The binder covers a compact surface on the lichenan-specific phosphotransferase enzyme IIB component from Clostridium, formed by the start of one helix and a short, methionine-rich stretch nearby. All structures and binding outcomes here are computed, and none has been tested experimentally.

Target: MVKIILFCGAGISSSILATRMREAARKMHIELSVEAYPENGFEKYLNDADAVLLGPQIRYLHDKLKKICMEKRIPVDIISNTDYGMMKAENILNLVLRLIDNNKENHI

Starting binder (88 residues): GLSKKEIKEYKKLAIELYNKYFEFLKDSKELQKLFKRTFKQFLELVEKGNEKAAEKLEEIKKAEKSLDDEEVFFMFTMAMDEVIAQNQ

Structure prediction before any mutation:
Amino acid sequence: MVKIILFCGAGISSSILATRMREAARKMHIELSVEAYPENGFEKYLNDADAVLLGPQIRYLHDKLKKICMEKRIPVDIISNTDYGMMKAENILNLVLRLIDNNKENHI
Amino acid sequence: GLSKKEIKEYKKLAIELYNKYFEFLKDSKELQKLFKRTFKQFLELVEKGNEKAAEKLEEIKKAEKSLDDEEVFFMFTMAMDEVIAQNQ
């Protein structure tokens, strides 16, 4: 199971995005866990995460959160304004899968 | 500031958008509950004359003329989240 954590706020839009990402993963035959959280208490959500995605609204926290994720060897990236605004769940899923694959390659 | 007439018109538009797009969540009771709670918070800001809420509603009104319903639905959900977050 691939475990993804979204930090893009605890709201209706992020919950819809998470649901659509699960739908896209089912079509691709990928077992996916995706949960959306507010950035408060960021570290407590990271256990066993394969990757972290940040919403564009919290881009200003990227350097801080990346440092924490690097210490735990968890890859992190930012969802583009276009992909988030148009809820391009398949694009976002492909981004995160690529992020995970690149992270495995860099741990040799 | 917004006039009482402007606030009334934005409230009417917000309710129309909510009723129209609630159907997009018919398969998820959890999302329906969150959408309703989110809308209640957003509508309170509209009723208070929140200028950012009005600004977002104008953007959505214009978008309805050119974007498909699913894209407008996403705009509406993000607008509500953004306005609510700015007022917490």

On the target, Gly11 leads into the helix bearing Ile12, Ser13, Ser15, Ile16, Thr19 and Arg20, with Tyr84, Gly85, Met86 and Met87 alongside. The binder meets them mainly through its helices 2 and 4. Each trial makes replacements in the running best, initially the starting binder.

## Trial 1: T38Y/F74M/M80N

Binder Thr38 touches target Ile12, Met80 grazes it, and Phe74 lies against target Arg20, Met86 and Met87. The variant is predicted to perform worse than the running best. Tyr38 adds target Gly11, Met74 trades Met86 for Ile16, and Asn80 makes no lasting contact. Losing the ring at 74 may matter, but the replacements cannot be separated.

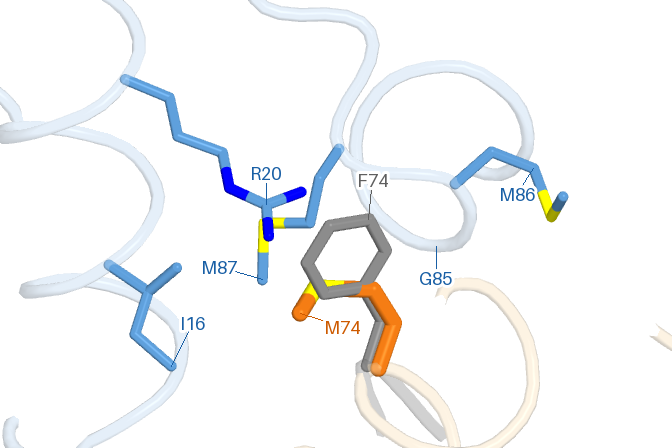
F74M beside target Ile16, Arg20, Met86 and Met87, with the old side chain gray, the new one orange and the target blue. Here and below, any dashes link polar atoms that lie close in one sampled model; the text follows the consensus of the predictions, so the two can differ.

## Trial 2: D81N

Binder Asp81 touches target Gly11 and hydrogen-bonds to the Ile12 and Ser13 backbone and the Ser13 side chain. The modelled complex binds far less tightly, and no reliable pose emerges. A helix's first turn exposes backbone NH groups and a partial positive charge, which probably suit a carboxylate better than a neutral amide.

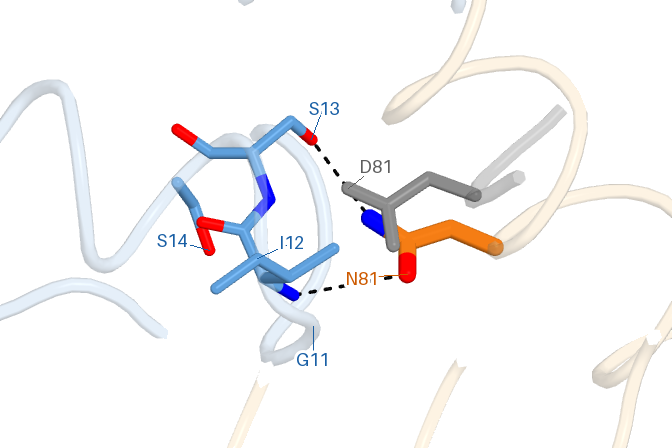
D81N beside target Gly11, Ile12, Ser13 and Ser14.

## Trial 3: L31F

Binder Leu31 rests on target Ser15, Ile16 and Thr19. Under L31F, the predicted interface becomes much weaker. Phe31 keeps Ser15 and Thr19 but loses Ile16, suggesting that a rigid ring fits this helix face poorly.

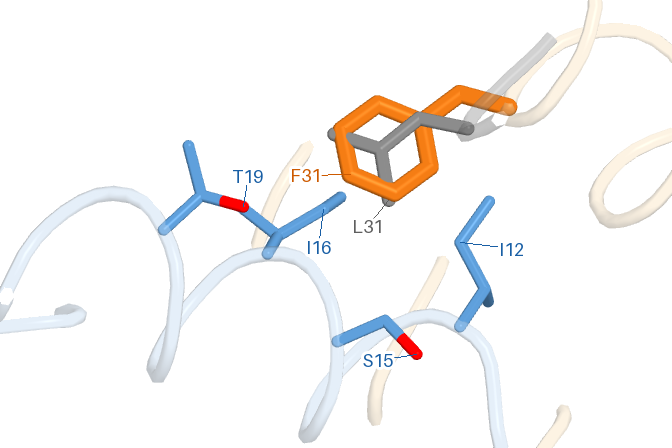
L31F beside target Ser15, Ile16 and Thr19.

## Trial 4: T77D

Binder Thr77 sits against target Ile12, Ser13 and Ile16. Computed affinity declines sharply, and the binder cannot be placed with confidence. Burying a charge between the target's isoleucines is probably costly.

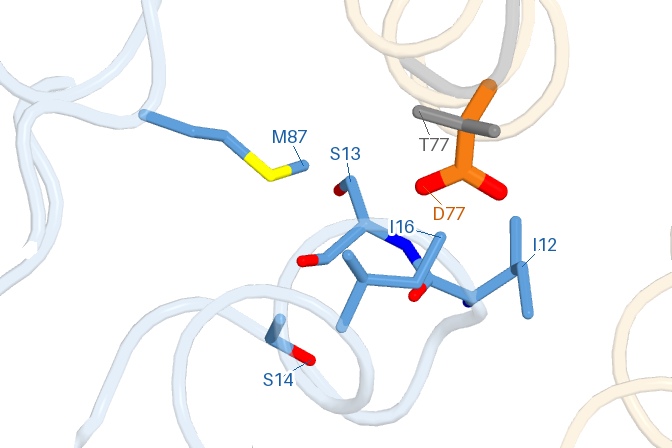
T77D, laid onto the earlier design's pose, beside target Ile12, Ser13 and Ile16.

## Trial 5: M78I

Binder Met78 contacts target Tyr84, Gly85 and Met87. One would expect M78I to bind more tightly, and it becomes the running best. Ile78 retains those partners and reaches target Ser13 in this model. A branched, less flexible side chain may fill the space more snugly.

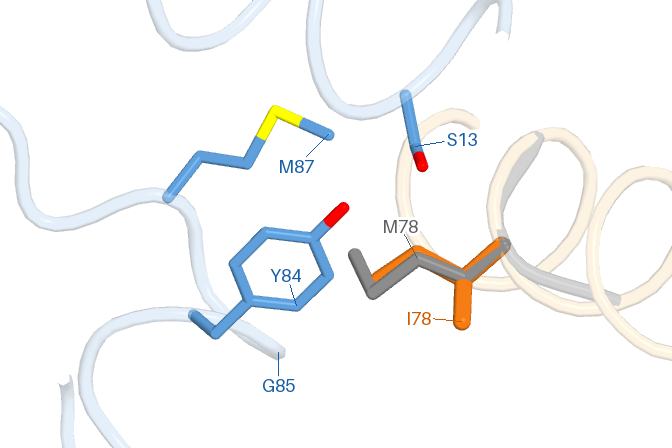
M78I beside target Ser13, Tyr84, Gly85 and Met87.

## Trial 6: F35L/F74W/D81E

Binder Phe35 touches target Ile12, Phe74 covers Arg20, Met86 and Met87, and Asp81 caps the target helix. Predicted affinity sinks far below the running best, with no dependable pose. Glutamate's extra length may misplace the carboxylate, though either other replacement could contribute.

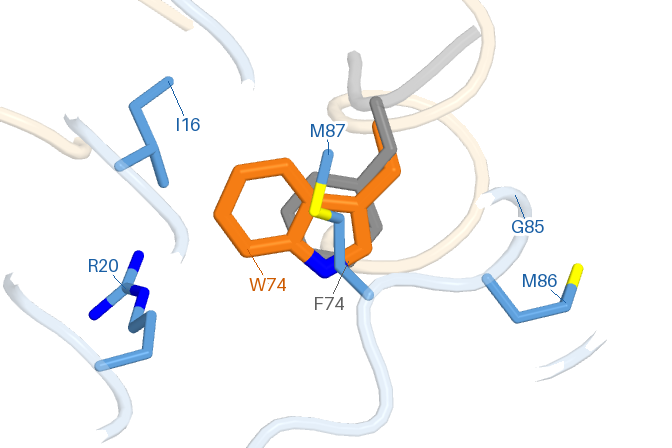
F74W beside target Arg20, Met86 and Met87.

## Trial 7: L31M

In the running best, binder Leu31 touches target Ser15 and Thr19. The L31M form performs worse in the predictions. Met31 keeps Ser15, leaves Thr19 and reaches Ile12 and Ile16, while binder Phe74 also gains Ile16. The added contacts do not explain the decline, although leucine's shape may fit better.

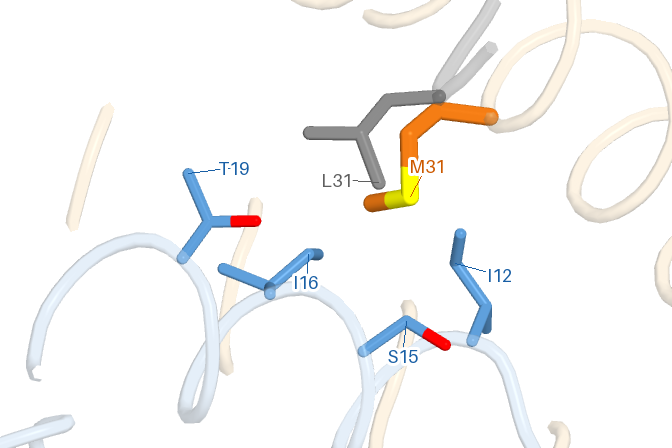
L31M beside target Ile12, Ser15, Ile16 and Thr19.

## Trial 8: F35V

Binder Phe35 leans on target Ile12. The F35V complex is expected to bind far less tightly. Val35 still touches Ile12, but binder Leu34 loses it and binder Thr77 loses target Ser13. The large ring probably supports the surrounding packing.

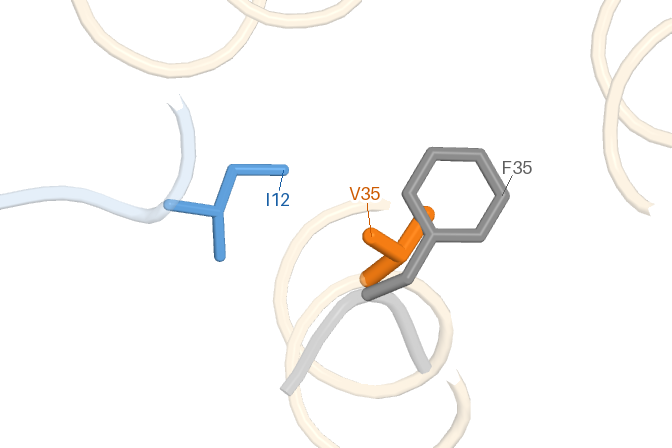
F35V beside target Ile12.

## Trial 9: L34Q/F74Y/T77A

Binder Leu34 touches target Ile12, Phe74 meets Arg20, Met86 and Met87, and Thr77 meets Ile12, Ser13 and Ile16. The modelled interface becomes stronger, and all three replacements are carried forward with M78I.

Gln34 keeps Ile12 and hydrogen-bonds to the target's Gly11 backbone and Ser15. Tyr74 keeps the ring's contacts and hydrogen-bonds to Arg20, while Ala77 only brushes its former partners. Adding polar bonds while preserving packing plausibly helps, but no single replacement can be credited.

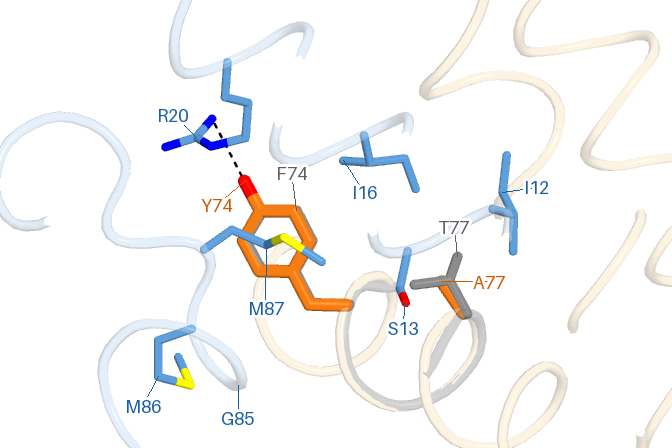
F74Y/T77A beside target Ile12, Ser13, Ile16, Arg20, Met86 and Met87.

## Trial 10: I78A

Binder Ile78 lies against target Tyr84, Gly85 and Met87. Predicted affinity falls steeply. Ala78 loses these contacts, and although its backbone hydrogen-bonds to target Ser13 and binder Asp81 gains packing with Ile12, neither appears to make up for the missing hydrophobic bulk.

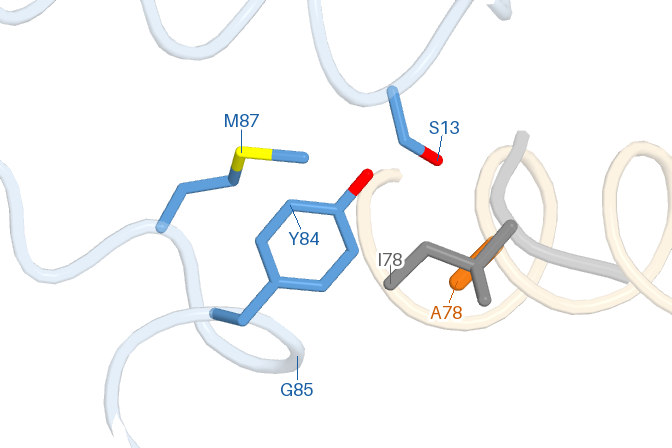
I78A beside target Ser13, Tyr84, Gly85 and Met87.

## Trial 11: Q34E/E71M/D81S

Binder Gln34 bonds to target Gly11 and Ser15, Glu71 touches Met86, and Asp81 bonds to Ile12 and Ser13. One would expect this variant to bind far more weakly. Glu34 loses the Gly11 bond, Met71 keeps Met86, and Ser81 retains only a bond to Ser13. The lost backbone bonds are the likeliest cause.

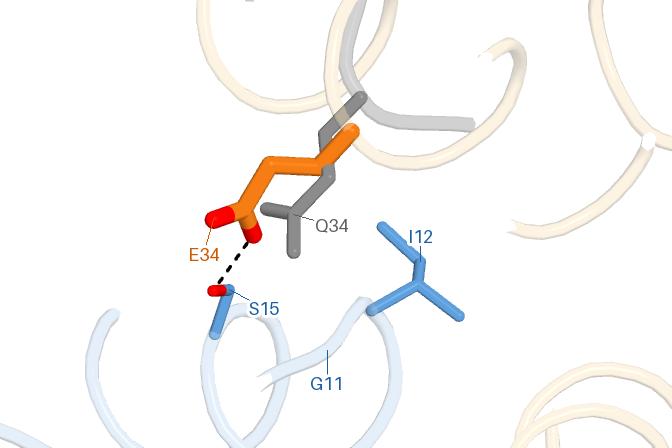
Q34E beside target Gly11, Ile12 and Ser15.

## Trial 12: E71M

Binder Glu71, which touches target Met86, is now replaced alone. Predicted affinity stays about level, so Glu71 remains. Met71 makes the same contact, suggesting that charge matters little here and that the previous loss arose at 34, 81 or both.

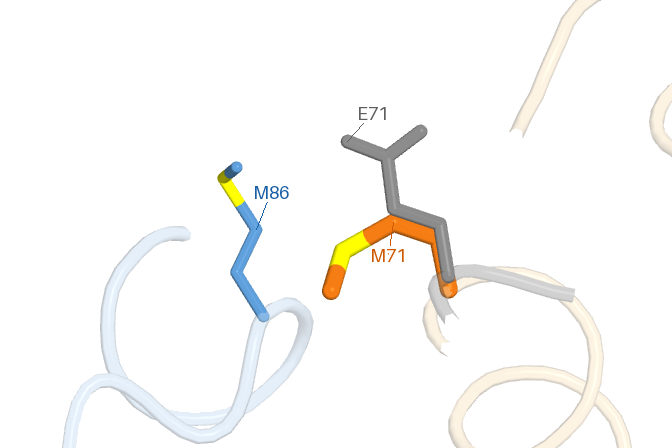
E71M beside target Met86.

## Trial 13: K62E

Lys62, on binder helix 3, has no persistent target contact. The K62E form is predicted to perform on a par with the running best and is not kept. Glu62 also stays clear of the target, which probably explains why reversing the charge matters so little.

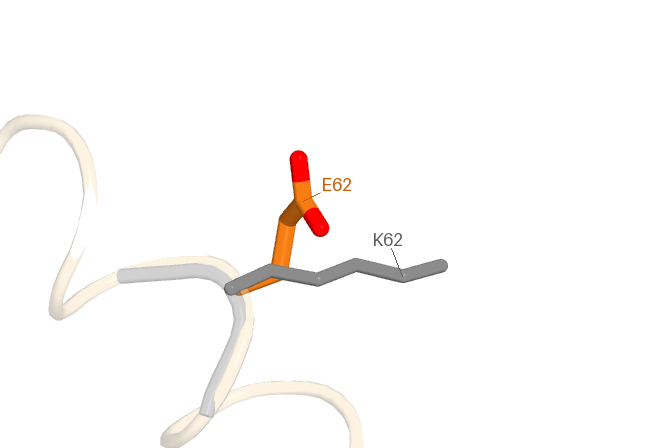
K62E, with no target residue close enough to draw.

## Trial 14: L31R/E70T/E71S

Binder Leu31 touches target Ser15 and Thr19, Glu70 forms a salt bridge with Arg20, and Glu71 meets Met86. The computed complex binds less tightly. Arg31 touches and hydrogen-bonds to Thr19 but loses Ser15, while Thr70 and Ser71 disengage. Any of these losses could contribute.

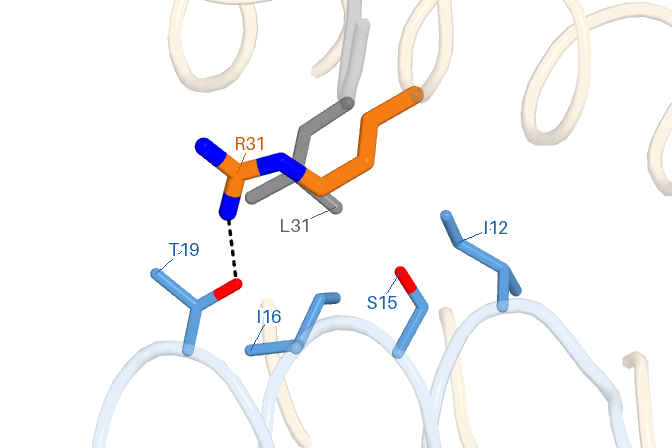
L31R beside target Ser15, Ile16 and Thr19.

## Trial 15: L31I/E71Q/F73I

Binder Leu31 meets target Ser15 and Thr19, Glu71 meets Met86, and Phe73 meets Ile16. The predicted interface becomes much weaker. Ile31 trades Thr19 for Ile16, and Gln71 and Ile73 only skim their partners. Binder Ala77 and Ile78 gain contact with target Ile12 and Ser13, respectively, apparently without offsetting the altered packing elsewhere.

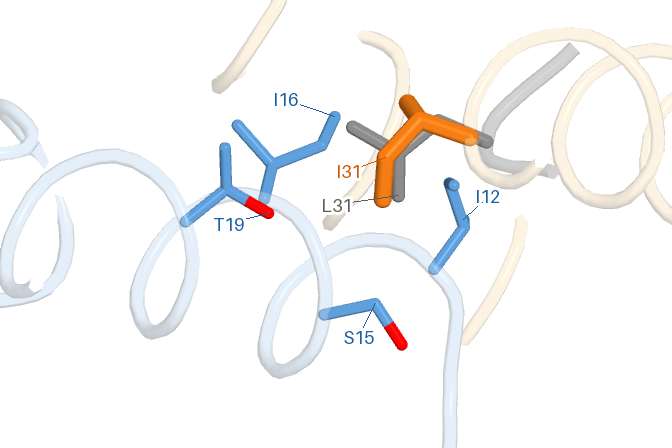
L31I beside target Ser15, Ile16 and Thr19.

## Trial 16: E70L

Binder Glu70 pairs with target Arg20. Modelled affinity holds roughly steady, and Glu70 stays. Leu70 makes no sustained contact, so the salt bridge seems dispensable, perhaps because water competes for both charges.

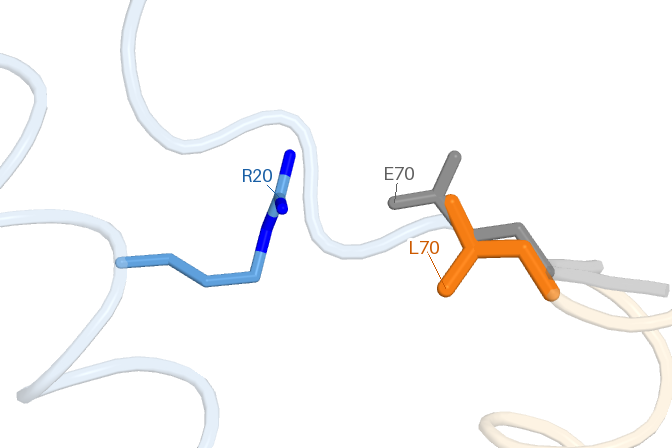
E70L beside target Arg20.

## Trial 17: Y74W

Binder Tyr74 hydrogen-bonds to target Arg20 and lies against it, Met86 and Met87. One would expect Y74W to bind more weakly. Trp74 leaves Arg20, keeps the methionines, reaches Ser13, Ile16 and Tyr84, and bonds to the Tyr84 and Gly85 backbone. Binder Glu71 loses target Met86 and Ile78 loses Met87, so the larger ring may crowd its neighbours.

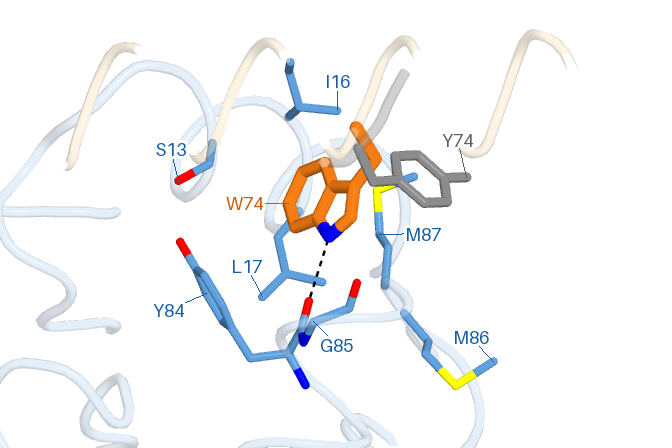
Y74W beside target Ser13, Ile16, Tyr84, Gly85, Met86 and Met87.

## Trial 18: Q34E/E71Q/D81P

Binder Gln34 bonds to target Gly11 and Ser15, Glu71 touches Met86, and Asp81 caps the target helix. Computed affinity drops well below the running best. Glu34 shifts its backbone bond from Gly11 to Ile12, Gln71 grazes Met86, and Pro81 merely touches Ile12. Losing the carboxylate at 81 is again a likely cause, and proline may also distort the binder helix.

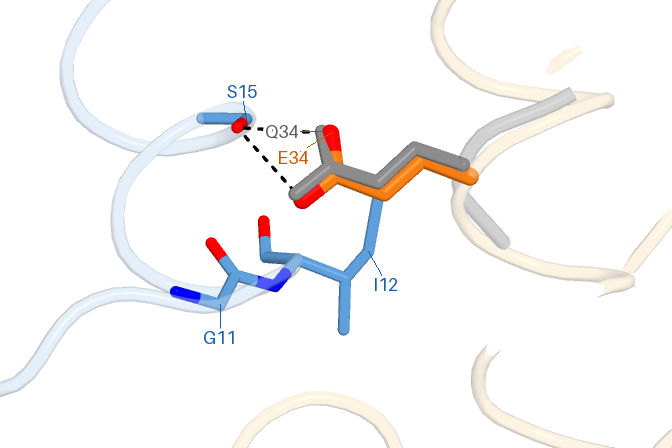
Q34E beside target Gly11, Ile12 and Ser15.

## Trial 19: F73A

Binder Phe73 rests on target Ile16. The F73A form is predicted to perform worse. Ala73 no longer reaches the target, and although binder Leu25 picks up Ile16, it probably cannot replace the ring's hydrophobic cover.

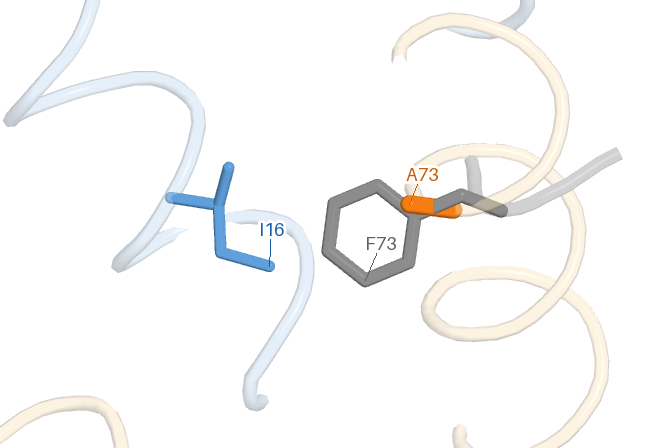
F73A beside target Ile16.

## What the target wants

The overall best is the trial 9 design, L34Q/F74Y/T77A/M78I. Its interface is modelled with confidence, and it is predicted to bind far better than the starting binder.

Final binder: GLSKKEIKEYKKLAIELYNKYFEFLKDSKELQKQFKRTFKQFLELVEKGNEKAAEKLEEIKKAEKSLDDEEVFYMFAIAMDEVIAQNQ

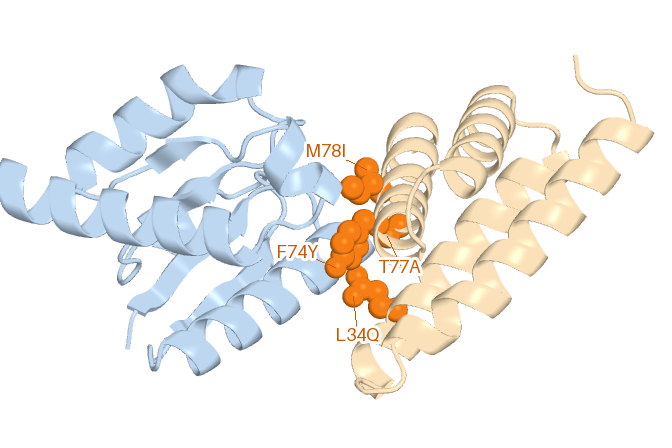
The final complex, with the target pale blue, the binder pale orange and side chains that differ from the start as orange spheres.

The predictions favor a short carboxylate at binder position 81, facing the start of the target helix at Ile12 and Ser13. Every variant lacking Asp81 fares far worse, even with the similarly shaped asparagine.

Around it, they favor well-fitted hydrophobic side chains on the binder: Phe35 against target Ile12, Phe73 against Ile16, Leu31 against Ser15 and Thr19, and Ile78 against Tyr84, Gly85 and Met87. Binder Gln34 and Tyr74, which combine packing with hydrogen bonds, are favored together with a small, uncharged Ala77, though only as a set.

Binder positions 62, 70 and 71 each tolerate the single replacement tried. The changes to avoid are replacing Asp81 or Leu31, putting an acid at 77, cutting back the bulk at 35, 73 or 78, and enlarging 74 to tryptophan.